Engineer: The target is a GCN5 family acetyltransferase from Xenorhabdus. The site spans helices, strands and loops, mixing aromatic side chains with many acidic ones. The binder is an antibody Fv.

Target: MLITLTDVNKNNYDAVCDLAVTDDQLDYIAENAYSITQSKFFPSYQTRAICLDGEPVGFFMWVPDDDQRITIWRFMVDKNHQNKGIGRKALSLALDEIRRTDPLKAIGISYDPNNLVAKNLYASFGFVDVGMDEEVEEMLAVIGG

Starting design: VH: QVQLQESGPGLVKPSETLSLTCTVSGFPIFPYIRHWVRQAPGKGLEWLGVITHEGVTLYNTPFTSRLTISVDTSKNQFSLKLSSVTAADTAVYYCARKHGSTEDHWGQGTLVTVSS VL: EIVLTQSPDFQSVTPKEKVTITCRASQSVRYLLHWYQQKPDQSPKLLIKHARKVGSGIPSRFSGSGSGTDFTLTINSLEAEDAATYYCQQTVELPITFGQGTKLEIK

Structure prediction before any mutation:
């Protein structure tokens, strides 16, 4: 099982846009397409496909959101590939890439606080919850740079 | 709680520059894009443009020659300047922020009247 | 530029009735279609995002449906406080555009 991060491009964007976290996750499908569109217009918005043996099975984007912090804004693994260690490996690769690009910044990640699998995964990497925005309905967790 | 508030002159003479500032208060701990939207009296909503934290802008096509959006992150402010205004620019101007695909926080709006 | 056309422009409605408002896009916007409510002298408020997801704090009487080019906002049991103008918005491409609005008044 080979997990890689690749650019989102003309050959894989359609597959990335079709990924879903659950059967009832049209919002995540729309958000991947929206994030890819943002990255087209804002060069500092970086998107990656998470690939299993070359097949897109997940997606994430990171953005500069503070002079001292980069935040992984969206991080998802397709519903058919969850609970197989893909998220852990992909997050490890993402942190390595972000640190090579910007080694002095803290790294944030936003997630649904009701998603206990995500919460435990991020905590295992040393992310510490720092606050929730009720309008966004997401928790932000941060790990030092 | 995040709040946005527009400020600036409510009356601007034709051919002059309309200038507004949006102040973001509270703890905006998430990344967001800053928007300006306006609404002429009795009319619908018109998107003007956006600016990112690092200052990258995109403007609606009719405004590209007249519109400048800027950001001052140290003050949690972003601003709009619209040059060469006419009566057609009379509107309520809203600032907004967008974390996801929609504007999730809006200011109260401020009416700017263009009149001699 | 994507044009959004709402129907009707205006509707006088009775409390407790079901109200339906439509939005047609000039080209596909997939699910990146959102609905806003604007009461007089107030800023717009997000009701529904991505065609059918009800926003935070929005009453369950509001629902949305559709994809591609044809979308519907439904108010299942109208309340007096729902008198407002409703706008659809697309965010699939720039410039971001809004429908012309649908004004609901209470009979």
């Amino acid at each position: 099982m080979l997990i890689t991060l690749t650019d989102v491009n003309k050959n894989n964007y359609d597959a990335v846009c079709d990924l879903a976290v659950t059967d009832d996750q049209l919002d995540y499908i729309a958000e991947n397409a929206y994030s890819i569109t943002q990255s087209k217009f804002f060069p500092s918005y970086q998107t990656r496909a998470i690939c299993l043996d070359g097949e897109p099975v997940g997606f994430f984007m990171w953005v500069p959101d503070d002079d001292q912090r980069i935040t992984i804004w969206r991080f998802m693994v397709d519903k058919n590939h969850q609970n197989k260690g893909i998220g852990r490996k992909a997050l490890s690769l993402a942190l390595d890439e972000i640190r090579r690009t910007d080694p002095l910044k803290a790294i944030g990640i936003s997630y649904d606080p009701n998603n206990l699998v995500a919460k435990n995964l991020y905590a295992s990497f040393g992310f510490v919850d720092v606050g929730m925005d009720e309008e966004v309905e997401e928790m932000l967790a941060v790990i030092g740079g | 709680q995040v709040q946005l508030q527009e400020s600036g002159p409510g009356l601007v003479k034709p051919s002059e520059t309309l200038s507004l500032t949006c102040t973001v208060s509270g703890f905006p701990i998430f990344p967001y894009i800053r928007h300006w939207v306006r609404q002429a009296p009795g009319k619908g909503l018109e998107w003007l443009g956006v600016i990112t934290h690092e200052g990258v802008t995109l403007y609606n096509t009719p405004f590209t020659s007249r519109l400048t959006i800027s950001v001052d992150t140290s003050k949690n402010q972003f601003s709009l300047k619209l040059s060469s205004v006419t009566a057609a620019d009379t509107a309520v101007y809203y600032c907004a922020r967008k974390h996801g695909s929609t504007e999730d926080h809006w200011g109260q709006g401020t009416l700017v009247t263009v009149s001699s | 530029e994507i044009v959004l056309t709402q129907s009707p422009d205006f509707q006088s409605v009775t409390p407790k009735e079901k109200v339906t408002i439509t939005c047609r896009a000039s080209q596909s916007v997939r699910y990146l279609l959102h609905w806003y409510q604007q009461k007089p002298d107030q800023s717009p408020k997000l009701l529904i995002k991505h065609a059918r997801k009800v926003g935070s704090g929005i009453p369950s009487r509001f629902s949305g449906s559709g994809s591609g080019t044809d979308f519907t906002l439904t108010i299942n049991s109208l309340e007096a406080e729902d008198a407002a103008t409703y706008y659809c918005q697309q965010t699939v491409e720039l410039p971001i555009t809004f429908g012309q609005g649908t004004k609901l008044e209470i009979k």

Analyst: All structures and outcomes here come from computation, not experiment. H: and L: mark the binder's heavy and light chains, each numbered sequentially; residues without a prefix belong to the target.

Engineer: How does the first round, H:Glu54→Tyr/L:Leu32→Thr, fare?

Analyst: It is predicted to weaken binding. Originally, H:Glu54 in CDR-H2 hydrogen-bonds to Ser44, and L:Leu32 in CDR-L1 rests against Ala30 and Tyr34. The variant cannot be placed reliably, and neither substitution can be singled out. The starting sequence remains the working design.

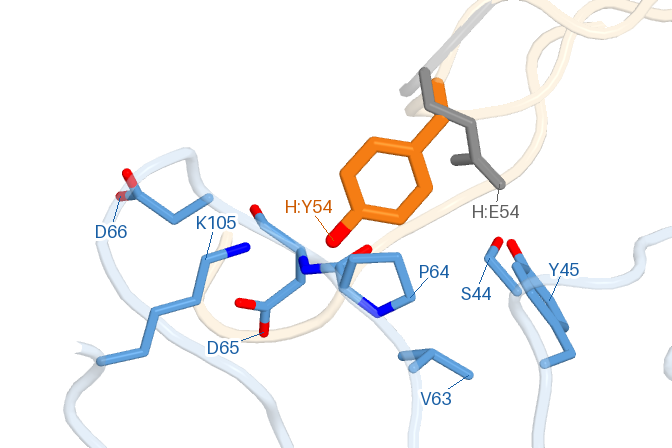
H:Glu54→Tyr is overlaid on the earlier pose near Ser44 and Pro64, with the old side chain gray, the new one orange and target residues blue. In every panel, a dashed line is a polar contact in that particular model; some don't hold up in repeat predictions, and the text doesn't count them.

Engineer: What about H:Thr52→Phe/L:Lys53→Tyr?

Analyst: That pair is inferior by the score. H:Thr52 in CDR-H2 lies against Phe42, while L:Lys53 in CDR-L2 forms a salt bridge with Asp27. The rings may crowd these spots, but there is no dependable pose to confirm it.

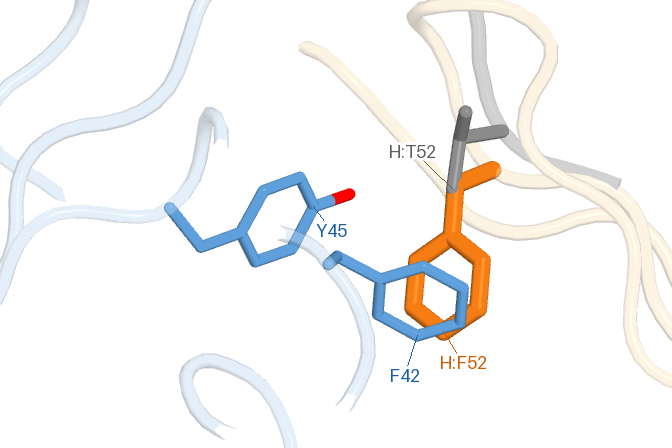
H:Thr52→Phe is overlaid on the earlier pose beside Phe42 and Tyr45.

Engineer: And H:Phe30→Asn/H:Pro31→Ser, in CDR-H1?

Analyst: Together they are predicted to destabilize the complex. H:Phe30 contacts Ser110, Asp133, Glu138, Met139 and Leu140; H:Pro31 meets Val63, Asp65, Thr71 and Trp73. Small polar replacements probably sacrifice that packing, though their placement is uncertain.

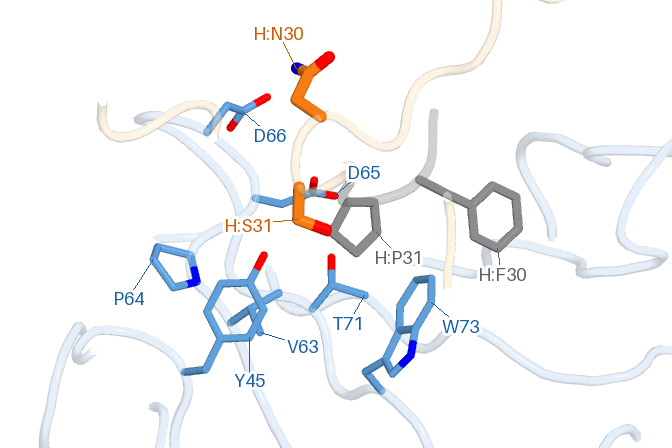
H:Phe30→Asn/H:Pro31→Ser is shown with Val63, Asp65, Thr71 and Trp73.

Engineer: What does L:Arg30→Ile/L:Thr91→Val do?

Analyst: It is predicted to boost binding, and both substitutions enter the working design. In CDR-L3, L:Thr91 only grazes Tyr34, whereas valine, with a methyl replacing the hydroxyl, packs against it. In CDR-L1, L:Arg30 brushes Cys17, Asp18 and Ala33; isoleucine makes no lasting contact. Elsewhere, H:Ile29 gains Met132 and L:His50 loses its hydrogen bond to Asp27. Nonpolar contact with Tyr34 is a plausible explanation, but neither substitution is tested alone.

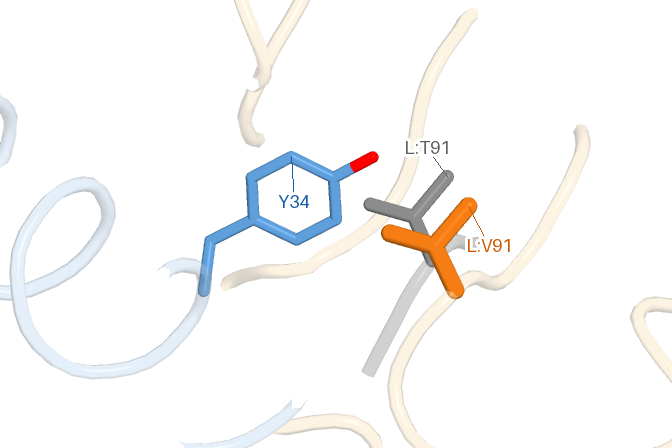
L:Thr91→Val appears beside Tyr34.

Engineer: How about H:Glu103→Thr, in CDR-H3?

Analyst: By the score, it is inferior to the working design. Neither side chain consistently touches the target in this comparison, so the contacts don't explain the result.

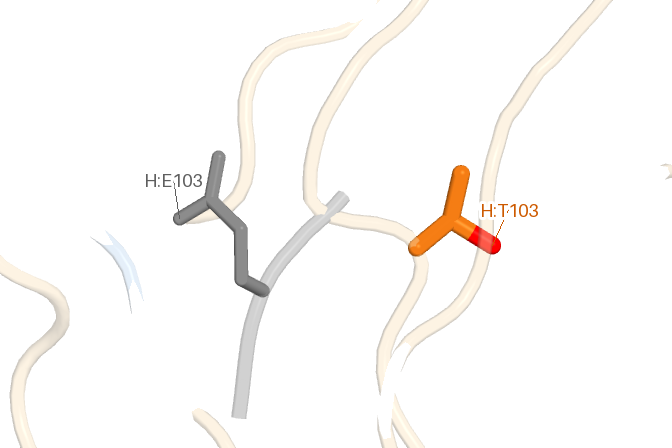
H:Glu103→Thr is shown with the old binder overlaid on the new pose and no target residue close enough to draw.

Engineer: And L:Lys53→Ile?

Analyst: This is predicted to stabilize the complex, and it is kept. By now the lysine lies against Asp27 without a salt bridge, so its charge may be dispensable. Isoleucine retains that contact and adds Tyr28, a reasonable partner for a hydrocarbon side chain. Meanwhile, H:Tyr32 gains a hydrogen bond to Asp133, H:Glu54 reaches Pro64 and H:His99 reaches Glu138, though H:His53 loses Asp66.

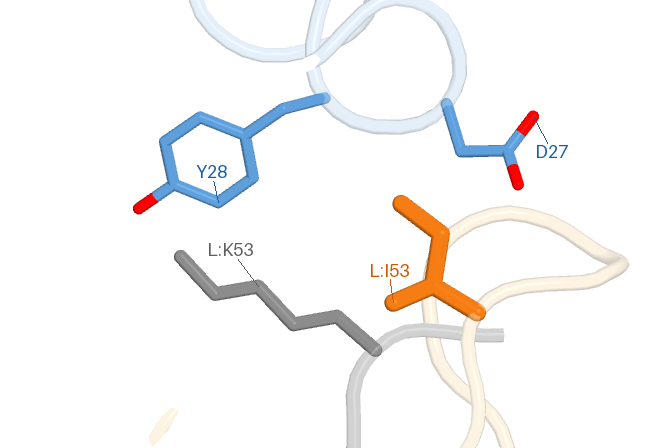
L:Lys53→Ile is drawn with Asp27 and Tyr28.

Engineer: What comes of H:Val56→Tyr, in CDR-H2?

Analyst: It is predicted to strengthen binding and joins the working design. Valine now only skims Phe42, while tyrosine packs against both Phe42 and Pro43. The longer aromatic side chain likely bridges a gap to the two rings on this target loop.

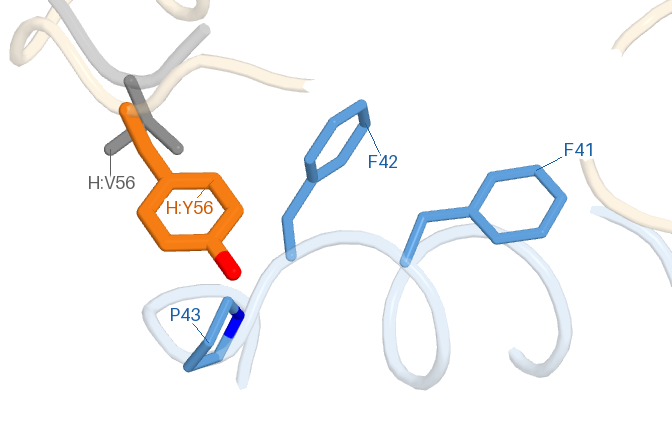
H:Val56→Tyr is shown with Phe41, Phe42 and Pro43.

Engineer: The next round is H:Ser101→Pro, in CDR-H3. What happens?

Analyst: It is predicted to diminish binding. Proline keeps serine's contact with Tyr34 and adds Glu31 and Arg74, but H:Tyr32 loses its hydrogen bond to Asp133 and H:His99 loses Glu138. The rigid ring may shift the loop at a cost exceeding the local gain.

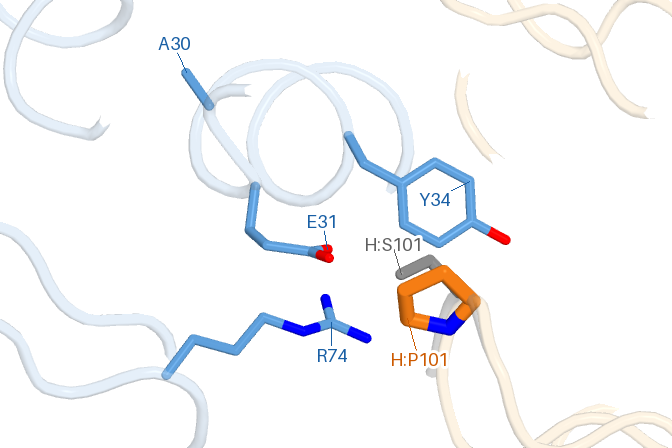
H:Ser101→Pro appears among Glu31, Tyr34 and Arg74.

Engineer: What about H:Ile29→Phe, in CDR-H1?

Analyst: It comes out inferior by the score. The backbone hydrogen bond to Arg69 and the Leu140 contact survive, but phenylalanine trades Gly131 and Met132 for Val130. H:Phe30 picks up Met132 and H:Pro31 picks up Thr71, while H:Tyr32 loses its bond to Asp133. The larger ring seems to reseat the loop unfavorably.

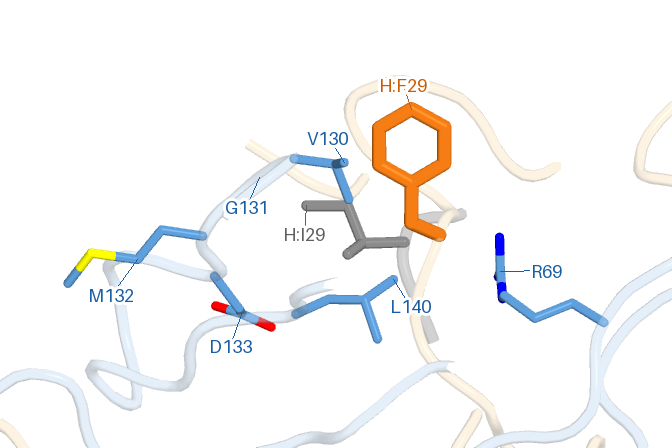
H:Ile29→Phe is drawn with Arg69, Val130, Gly131, Met132 and Leu140.

Engineer: And H:Phe30→Tyr?

Analyst: It is predicted to weaken binding. Phenylalanine sits against Ser110, Asp133, Glu138 and Leu140. Tyrosine adds hydrogen bonds to Ser110, Glu138 and the backbone of Glu138 and Met139, but exchanges Leu140 for Val136, and H:His99 loses Glu138. The new bonds may not repay the altered packing and the cost of removing water from the hydroxyl.

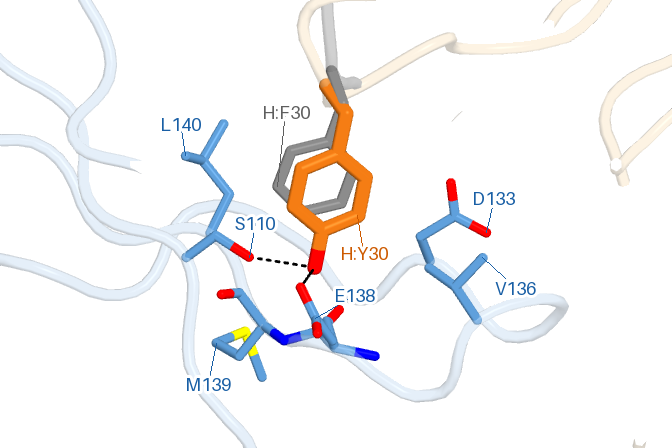
H:Phe30→Tyr is shown with Ser110, Val136, Glu138, Met139 and Leu140.

Engineer: How does H:Leu58→Tyr/H:Ser101→Pro fare?

Analyst: The pair is predicted to destabilize the complex greatly. In the working design, H:Leu58 in CDR-H2 rests against Phe41 and Phe42, and H:Ser101 against Tyr34. The variant has no trustworthy pose from which to read new contacts.

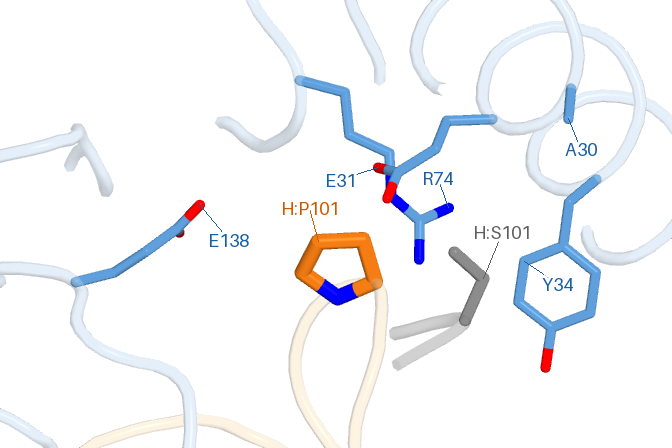
H:Ser101→Pro is drawn with Glu31, Tyr34, Arg74 and Glu138.

Engineer: What about H:Ser101→Gly?

Analyst: Glycine is inferior to serine by the score. Packing against Tyr34 fades to glancing contact with Tyr34 and Arg74, although the H:Gly100 backbone gains a hydrogen bond to Arg74. Serine may offer a useful compromise, supplying a small side chain without proline's constraint.

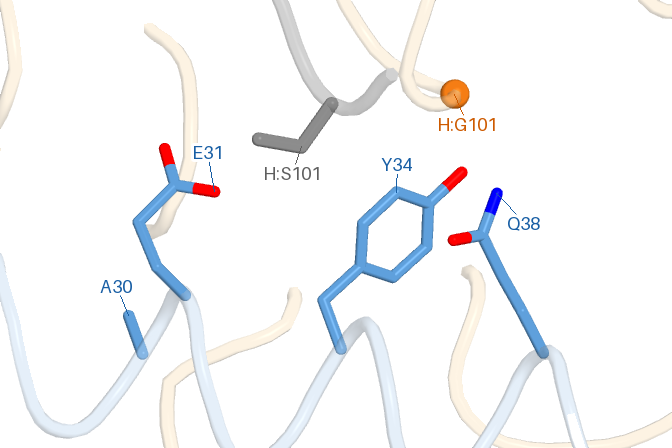
H:Ser101→Gly appears with Ala30, Glu31, Tyr34 and Gln38.

Engineer: And H:Leu58→Pro/L:Val92→Ile?

Analyst: That is predicted to diminish binding sharply. Leucine's packing against Phe41 and Phe42 shrinks to a faint touch on Phe42. In CDR-L3, valine and isoleucine alike merely graze Thr37 and Phe41. L:Lys49 gains a salt bridge with Glu31, but H:Tyr32 loses Asp133, H:Glu54 loses Pro64 and H:His99 loses Glu138. Proline is the likelier cause, though this round doesn't isolate it.

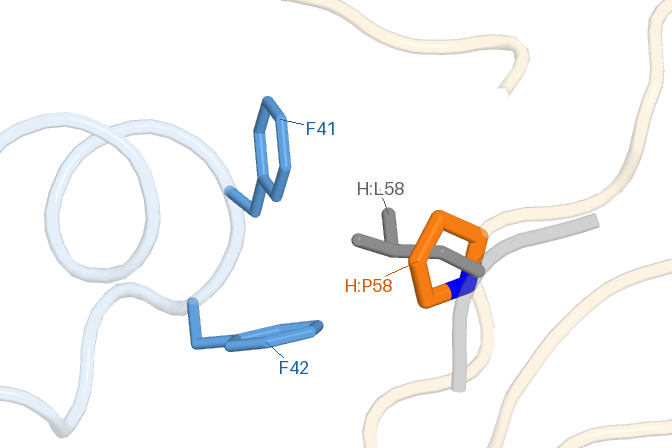
H:Leu58→Pro is shown beside Phe41 and Phe42.

Engineer: What does H:Leu58→Tyr do alone?

Analyst: It is far inferior by the score. Leucine fits against Phe41 and Phe42, whereas the tyrosine variant yields no reliable arrangement. Its larger, rigid side chain may not fit there, which could also explain much of the loss when it is paired with H:Ser101→Pro.

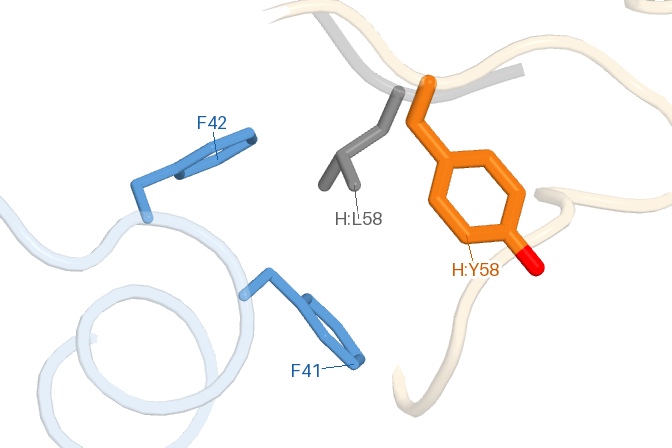
H:Leu58→Tyr is drawn with Phe41 and Phe42.

Engineer: How about H:Ile33→Ala/H:Gly100→Pro?

Analyst: The combination is predicted to weaken binding. In CDR-H1, H:Ile33 contacts Phe42 and Tyr45, while alanine scarcely reaches Tyr45. In CDR-H3, H:Gly100 brushes Tyr34, Gln38, Trp73 and Arg74; proline settles against Trp73. H:Phe30 gains Val136, H:Thr102 replaces H:Ser101 against Tyr34, and H:His99 loses Glu138. Lost hydrophobic packing, a reshaped loop or both could be responsible.

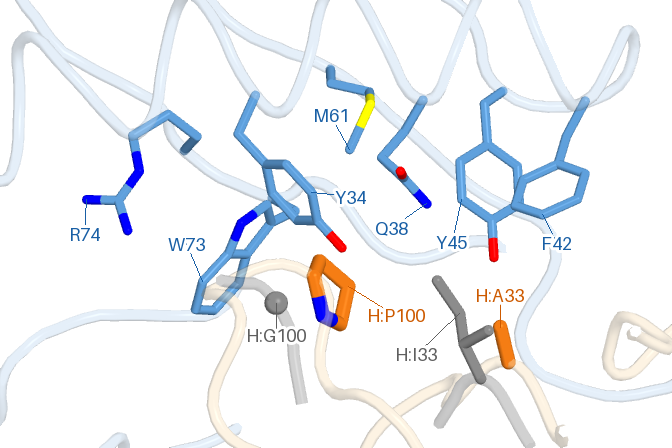
H:Ile33→Ala/H:Gly100→Pro is shown with Tyr34, Phe42, Tyr45 and Trp73.

Engineer: Which design is best overall?

Analyst: The one carrying H:Val56→Tyr/L:Arg30→Ile/L:Lys53→Ile/L:Thr91→Val. It is far superior to the start by the score, with moderate confidence in its predicted interface.

Final design: VH: QVQLQESGPGLVKPSETLSLTCTVSGFPIFPYIRHWVRQAPGKGLEWLGVITHEGYTLYNTPFTSRLTISVDTSKNQFSLKLSSVTAADTAVYYCARKHGSTEDHWGQGTLVTVSS VL: EIVLTQSPDFQSVTPKEKVTITCRASQSVIYLLHWYQQKPDQSPKLLIKHARIVGSGIPSRFSGSGSGTDFTLTINSLEAEDAATYYCQQVVELPITFGQGTKLEIK

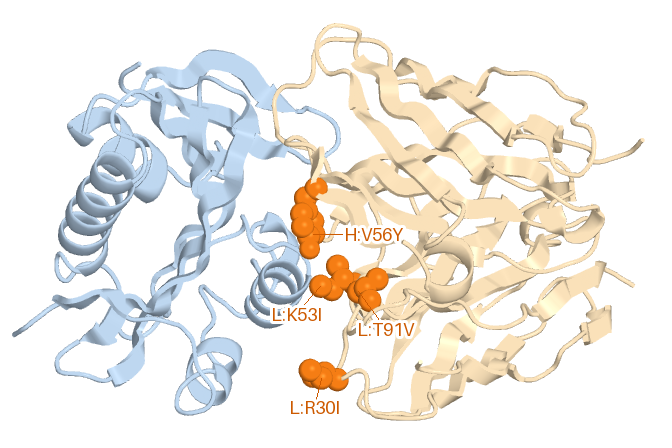
The final complex shows the target in pale blue, the binder in pale orange and the side chains that differ from the start as orange spheres.

Engineer: So what does this target want from a binder?

Analyst: The predictions favor closely fitted, mostly nonpolar packing. Around Phe41, Phe42 and Pro43, that means leucine at H:58, an aromatic tyrosine at H:56 and probably isoleucine at H:33. Against the target's strands, they favor isoleucine at H:29 and phenylalanine at H:30, alongside H:Pro31 and the hydrogen bond from H:Tyr32 to Asp133. Tyr34 suits a small serine at H:101 and possibly valine at L:91, while isoleucine is preferred to lysine at L:53 despite the nearby Asp27.

They argue most strongly against tyrosine, and probably proline, at H:58. They also disfavor a ring at H:29, an added hydroxyl at H:30, proline or glycine at H:101, and threonine at H:103. Extra contacts at one position are not enough to predict stronger binding, since they can come with losses elsewhere in the interface.